# Side-chain swaps in a minibinder against NADH-quinone oxidoreductase subunit C

The surface that the binder covered on bacterial NADH-quinone oxidoreductase subunit C ran from the face of a β-sheet, across a neighboring helix, and onto long loops near the end of the chain. It offered a mixture of hydrophobic patches, charged side chains and exposed backbone. All structures and binding outcomes described here came from computation, not from measurement.

Target sequence: MLTNEIFEKLKSEFGENILECNDQQPVDHFIVVKSEKLFEICHTLRDDDDFLFDYLMSLSGMDLNENLGVVYHLYSMKLKHKLVLKVMVPKTDPKTPSVERIWRTADWHEREAYDLMGIEFTGHHNLIRILCPYDWEGHPLRKDYQTPESYHGMKTSS

Starting binder, 63 residues in three helices: DNPPQERIIIVAKQRGVSVEVIRIEIMHLIYELAEKLKGIESVNKVNTHIIEIKKKIHRFLFQ

This is the structural model for those sequences.
């Protein structure tokens, strides 16, 4: 299925929770959904016979100034089709449901996005830092982050 | 298929340094790449660079 066909099918089931289908660019096609229904949408994307997205290729957090975003690159090994899914969350309360119960690889991908961007994945079984030191302050990929001079006596700034 | 946390331990052992030293080197890589993002306003270009940052961190840990 093409991205616009997936959008129409999702829209018919989830209505207003499917916010946007962007397919106007040659290489950047995606669907934007509300965080409130993300888990149910992803569960359908995994299990519905027309979708069968059984492979999470990547999960990335990003800073969009007023919002943080999470981008999911999904693939179906069986149907040989792909989907890019996005959620947007307010930077002041950046929460979205964990999908680790749908795709096990999301476990450490969600920890990475939490670590670097500060996005909270609700329901994650162990949402702790994975790249930064565990007592590191702040989330270094945020656009307003300032690099500290040192960490435990080690120089951290260039 | 283990998380980056286990790879950090392995790389530290291979280099004969503490885990904290490896984490600081990862932080330097993250800062360098994050500076490139500050000048980018396009949502699509931001997403592309985030994917590139993740690939560079992965290469550092898994090579």
């Amino acid at each position: 299925m093409l991205t616009n066909e997936i959008f129409e099918k999702l829209k018919s089931e989830f209505g207003e929770n499917i916010l946007e289908c962007n397919d106007q660019q040659p290489v950047d096609h995606f669907i934007v959904v509300k965080s409130e229904k993300l888990f149910e949408i992803c569960h359908t994307l995994r299990d519905d016979d027309d979708f069968l997205f059984d492979y999470l290729m990547s999960l990335s957090g990003m800073d969009l100034n007023e919002n943080l975003g999470v981008v999911y690159h999904l693939y179906s090994m069986k149907l040989k089709h792909k989907l890019v899914l996005k959620v947007m969350v307010p930077k002041t309360d950046p929460k979205t449901p964990s999908v680790e119960r749908i795709w096990r690889t999301a476990d450490w991908h969600e920890r990475e996005a939490y670590d670097l961007m500060g996005i909270e994945f609700t329901g994650h079984h162990n949402l702790i830092r994975i790249l930064c030191p565990y007592d590191w302050e702040g989330h270094p990929l945020r656009k307003d982050y300032q690099t500290p001079e040192s960490y435990h006596g080690m120089k951290t700034s260039s | 298929d283990n998380p980056p946390q286990e790879r950090i331990i392995i790389v530290a052992k291979q280099r004969g340094v503490s885990v904290e030293v490896i984490r600081i080197e990862i932080m330097h890589l993250i800062y360098e790449l994050a500076e490139k993002l500050k000048g980018i306003e396009s949502v699509n270009k931001v997403n592309t660079h985030i994917i590139e940052i993740k690939k560079k961190i992965h290469r550092f840990l898994f090579q």

In the starting model, binder helix 1 lay near target W108 and R111, helix 2 followed the long loops, and helix 3 crossed the sheet and reached target E112. A script chose the swaps. Each candidate was made from the baseline, meaning the best design up to that point, and was compared with it.

## Helix 3 and the target's acidic residues

The first candidate carried N44R in helix 3, where the asparagine had rested against D28 in a target loop. It ranked about level with the baseline and was not kept. The arginine stayed against D28 and formed a salt bridge with it. Charge pairs on a protein surface often yield little once the cost of shedding water is paid, which may have been the case here.

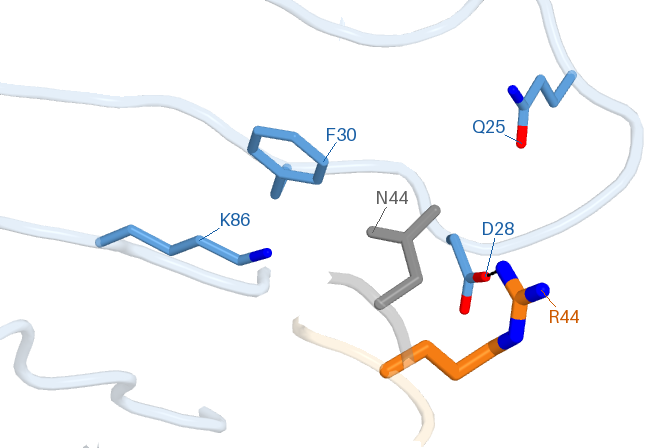
N44R near target Q25, D28, F30 and K86, with the old side chain in gray, the new one in orange and target residues in blue. Throughout, dashed lines are the polar contacts of just the one model drawn; the text counts only contacts that most of the models share.

Farther along helix 3, K54R replaced a lysine that had hydrogen-bonded to target S60 and the L59 backbone and formed a salt bridge with target E112. The calculation strongly favored the swap, and it entered the baseline. Arginine kept the L59 bond and the salt bridge, bonded to target S58 in place of S60, and lay against target H109. Its broad guanidinium group can donate hydrogen bonds in several directions, which probably suited this cluster of oxygen atoms. Other contacts shifted too, with binder E20 reaching target Y151 and binder L37 reaching target L141.

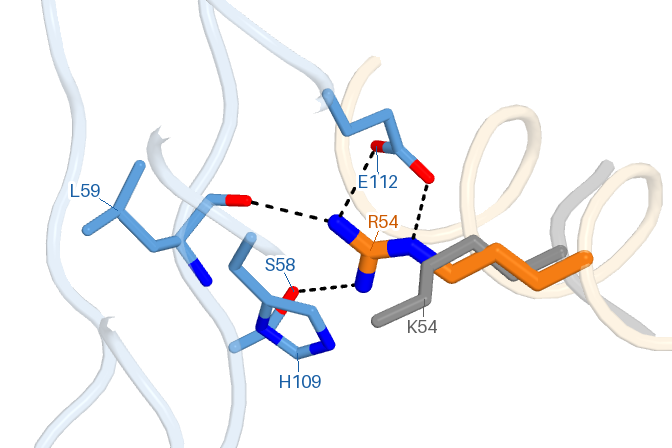
K54R with target S58, L59, H109 and E112, the old binder laid onto the new pose.

R54Q put a neutral amide in place of the arginine that linked target S58, L59 and E112. This candidate was predicted to bind far worse, and R54 stayed. Glutamine hydrogen-bonded to target S60, E112 and the L59 backbone, but the salt bridge was gone. The pose also shifted, and binder I30 left target L116 and L131. Hydrogen bonds alone apparently could not replace a long, positively charged side chain.

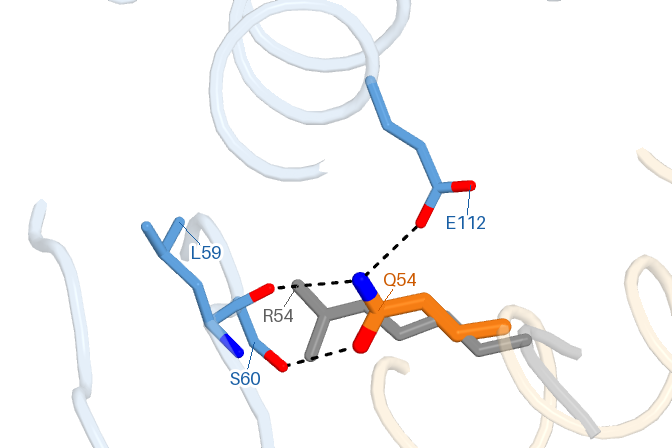
R54Q with target L59, S60 and E112, the old binder laid onto the new pose.

## The ends of helix 2 and the face of helix 3

L37S and V43A shortened two hydrophobic side chains at once. Binder L37 had touched target L141, while V43 had nestled among target D28, F30, V71 and V84. The pair ranked far worse and was dropped. Serine made no lasting contact, alanine met only target M62, and binder S42 and N44 lost hydrogen bonds to target D28. Binder R54 also lost its bond to target S58. Poorer hydrophobic packing was a likely cause, though the loss could not be assigned to either swap.

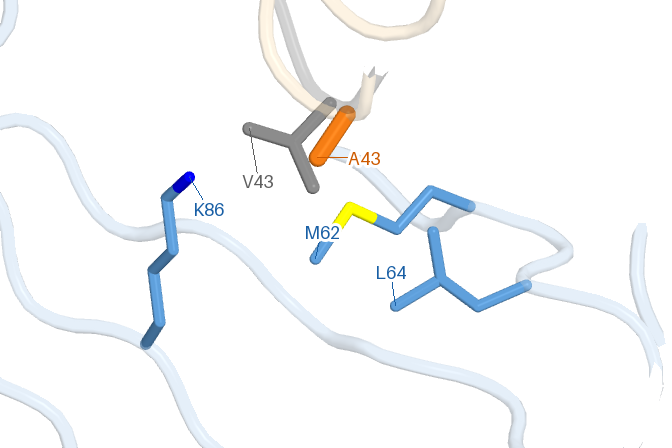
V43A with target M62, L64 and K86, the old binder laid onto the new pose.

The next candidate combined R23K and N44D. In helix 2, R23 had bonded to the backbone of target I130 and L131 and leaned on P133, while binder N44 had hydrogen-bonded to target D28. Together the swaps were predicted to be harmless, but the baseline stood. Lysine kept only the P133 contact. Aspartate held on to D28 through its own backbone and bonded to target H73, despite the like charge nearby. Either the arginine's bonds mattered little or the two changes offset each other.

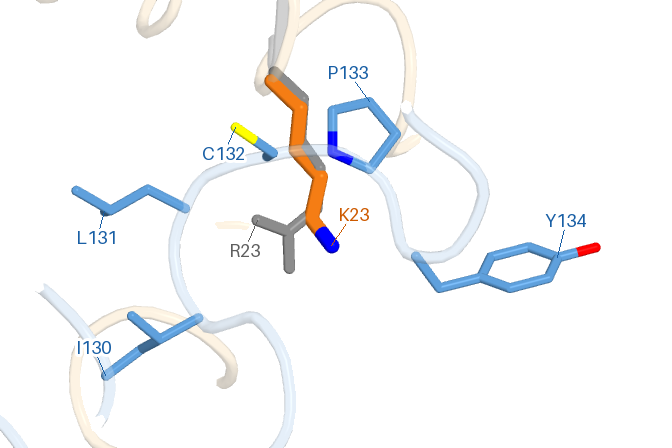
R23K beside the target loop from I130 to Y134.

S42K was paired with R54I. Binder S42, in the loop before helix 3, had hydrogen-bonded to target D28, and R54 had occupied the polar site around target E112. The candidate was heavily disfavored by the calculation. Lysine found no stable partner, and isoleucine only grazed target E112 and L116. Losing the arginine's salt bridge and hydrogen bonds would fit the R54Q result, although S42K may have contributed.

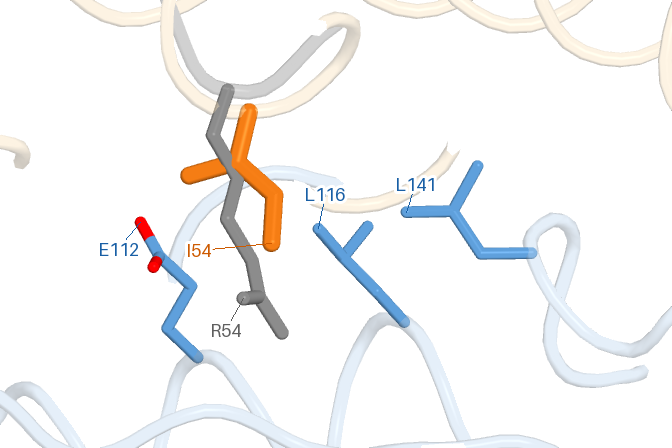
R54I with target E112, L116 and L141, the old binder laid onto the new pose.

I50F enlarged a helix 3 residue that had sat against S60 on the target's sheet. Predicted binding was essentially unchanged, so isoleucine remained. The ring kept S60 and extended to target E112 and L141, while binder H28 lost touch with target T156. There seemed to be room for an aromatic group here, but little reward for filling it.

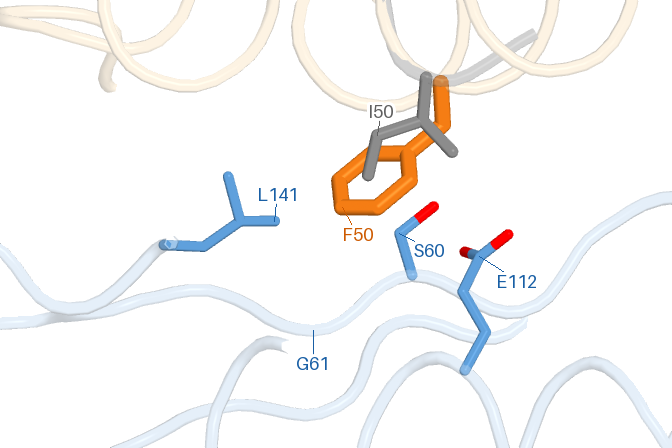
I50F among target S60, G61, E112 and L141.

I26L and S42N changed a helix 2 residue that had brushed target L131 and the serine that had bonded to target D28. The combination was expected to reduce affinity and was set aside. Leucine had no persistent target contact, whereas asparagine still bonded to D28 and also lay against it. Binder M27, H28 and N44 lost packing against target P133, T156 and D28, respectively. This scattered loosening might explain the result, but neither swap was tested alone.

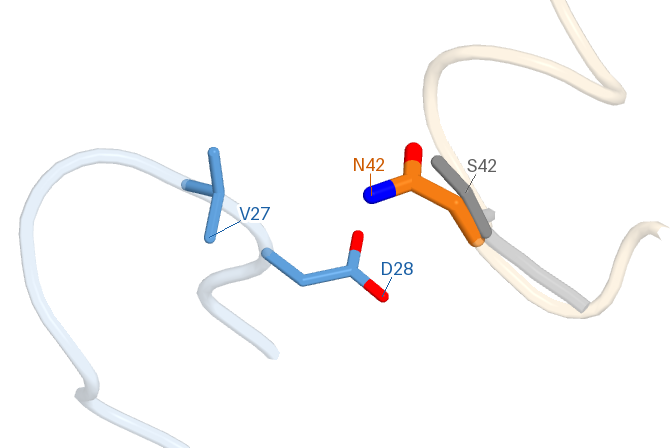
S42N beside target V27 and D28.

S42R and V43F altered neighbors at the start of helix 3, the serine bonded to target D28 and the valine seated by target F30, V71 and V84. This candidate ranked far below the baseline. Arginine made no regular contact, and phenylalanine lay on target M62 and V71, away from F30 and V84. Binder N44 lost its backbone bond to target D28, and binder R54 its bond to target S58. The ring may have been too large for the valine's niche, though its effect could not be separated from that of S42R.

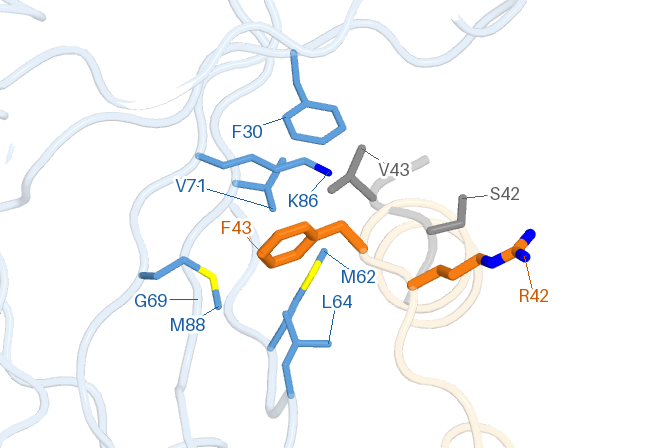
V43F and S42R with target residues including F30, M62, L64, V71 and K86.

R54E reversed the charge of the binder residue that had paired with target E112 and bonded to S58 and L59. It was predicted to be very harmful, and arginine was retained. Glutamate still touched E112, but now set one negative charge beside another and made none of the former hydrogen bonds. Together with the lysine, glutamine and isoleucine variants, this suggested that the site called for both positive charge and arginine's shape.

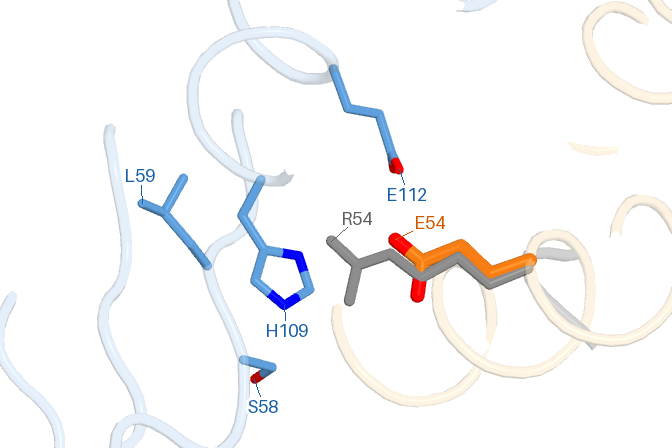
R54E with target S58, L59, H109 and E112.

## Helix 2 and the target's long loops

H28Q replaced a histidine in helix 2 that had rested on target T156. The calculation was indifferent to the swap, and it was not carried forward. Glutamine hydrogen-bonded to the T156 backbone instead, probably trading one modest interaction for another of similar worth.

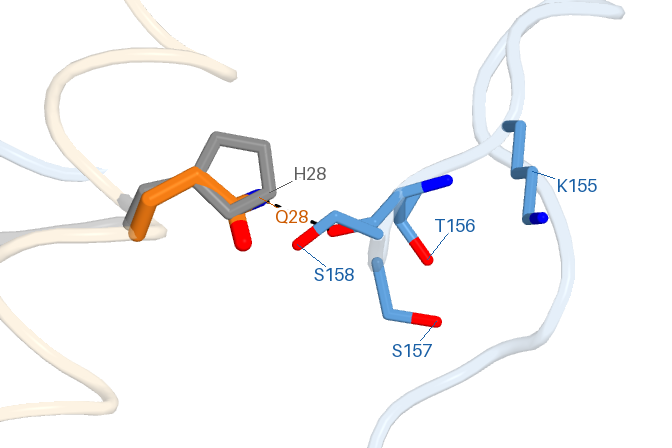
H28Q beside target K155, T156, S157 and S158.

E20D shortened an acidic binder side chain that had lain against target Y151 and M154. The candidate was predicted to bind better and became the baseline. Aspartate kept both contacts, and it also touched and hydrogen-bonded to target H152. The shorter chain plausibly held its carboxylate at a better distance from that histidine. Changes elsewhere may also have counted: binder Q5 gained bonds to the backbone of target I130 and C132, while binder R23 and I30 lost contacts with target L131.

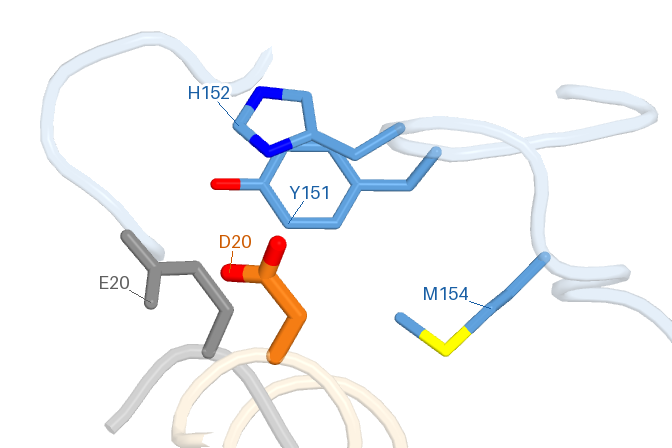
E20D with target Y151, H152 and M154.

I26V in helix 2 came together with I53F in helix 3. Binder I26 had only skimmed target L131, and I53 had made no consistent contact with the target. The pair was expected to enhance affinity, and both swaps joined the baseline. Valine settled against L131, while phenylalanine reached target L116 and L131. Fuller coverage of these two leucines was the likely benefit, although the share due to each swap remained unknown.

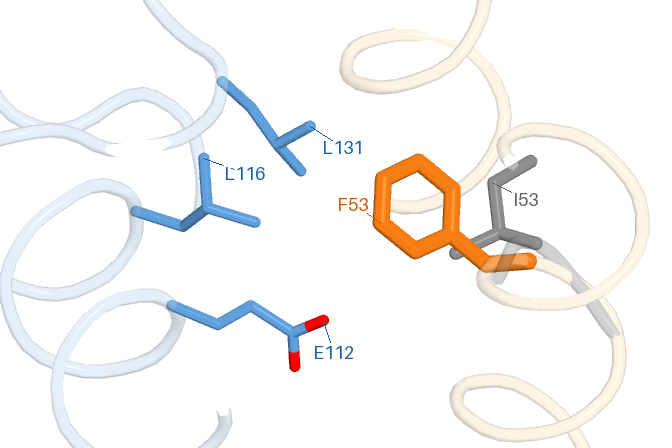
I53F with target E112, L116 and L131.

M27I introduced a branched side chain where the binder's methionine had fitted among target C132, P133, W136 and P140. The ranking hardly moved, and methionine stayed. Isoleucine kept all of these partners except P140, and binder Y31 picked up target Y145. The patch appeared to accept either hydrophobic shape.

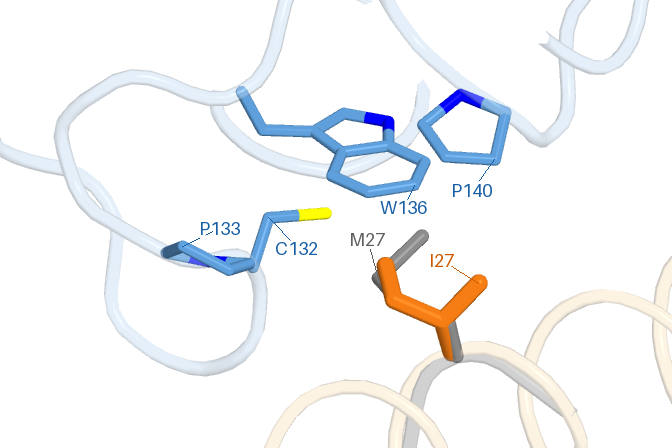
M27I among target C132, P133, W136 and P140.

## Around the turn between helices 2 and 3

N44D was then tried by itself, replacing the asparagine that had touched target D28 and bonded to it through both side chain and backbone. It was predicted to be harmless, without a gain that would change the baseline. Aspartate kept the backbone bond and bonded to target H73, while binder V43 lost target V84. The H73 bond may have balanced repulsion from D28. Since arginine had also been tolerated, side-chain charge seemed to matter little here.

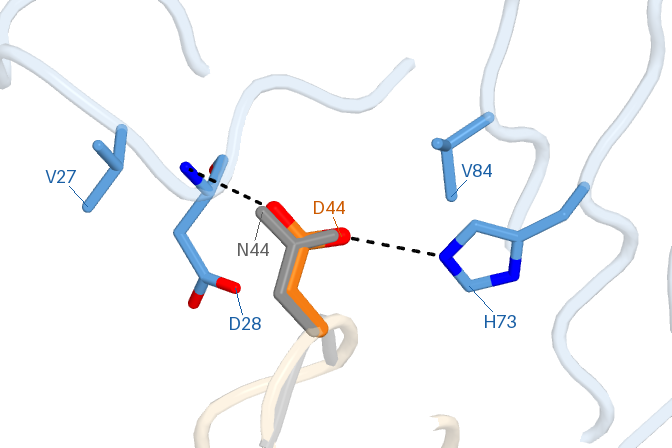
N44D with target V27, D28, H73 and V84.

A34G removed a methyl group from helix 2 that had made only glancing contact with target P140 and L141. The candidate ranked about the same, and alanine was kept. Glycine remained faintly in touch with L141. The methyl group probably added little to the interface, and glycine's usual cost to helix stability did not show in the ranking.

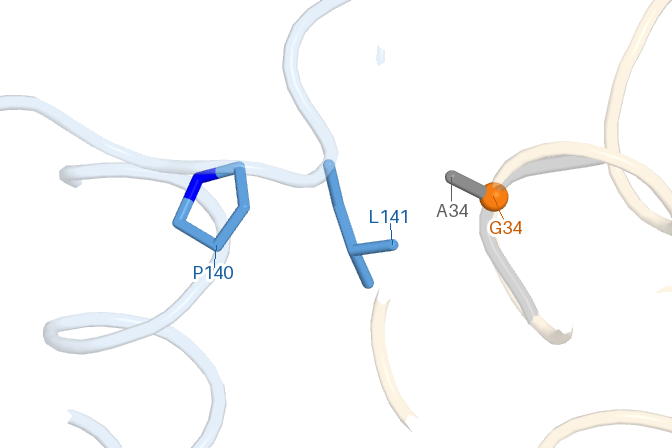
A34G beside target P140 and L141.

V43P placed proline where the binder's valine had contacted target D28, F30, V71 and V84. The swap was neither favored nor disfavored by the calculation, and the baseline held. Proline kept D28, F30 and V71. Binder N44 gained a bond to target H73, and binder I50 lost target S60. Proline is close to valine in size and is often accepted at the start of a helix, which could explain why it held a niche that alanine and phenylalanine had not.

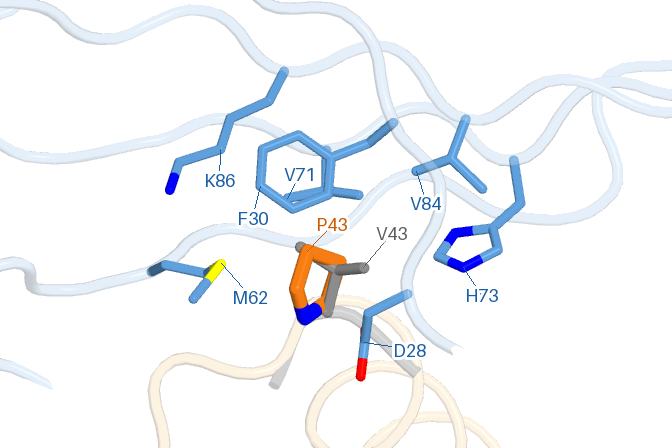
V43P with target residues including D28, F30, V71, H73 and V84.

## The whole interface

The best design carried E20D, I26V, I53F and K54R. It ranked far better than the starting binder, and its interface was predicted with confidence.

Final sequence: DNPPQERIIIVAKQRGVSVDVIRIEVMHLIYELAEKLKGIESVNKVNTHIIEFRKKIHRFLFQ

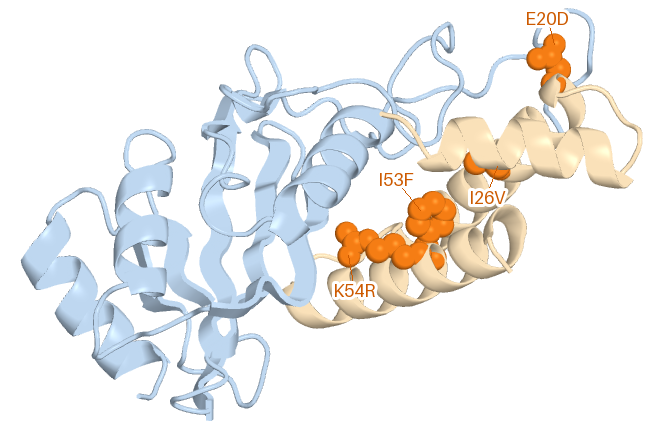
The final complex, with the target in pale blue, the binder in pale orange and the side chains that differ from the start as orange spheres.

The predictions most clearly favored arginine at binder position 54, paired with target E112 and hydrogen-bonded to target S58 and the L59 backbone. They also favored a short acidic residue at binder position 20, near target H152, and the combination of binder V26 and F53 over the hydrophobic patch at target L116 and L131.

A compact nonpolar residue, valine or proline, suited binder position 43 against target F30 and V71, and either methionine or isoleucine served at position 27. Binder L37 and S42 looked worth preserving, although they were changed only alongside other swaps. The alternatives tried at binder positions 28, 34, 44 and 50 made little difference, even when they added contacts.

Above all, the predictions argued against a neutral or acidic residue at binder position 54, where even lysine ranked far lower. With less certainty, they also argued against a very small or bulky residue at position 43, and against changes that pull the neighboring turn away from target D28.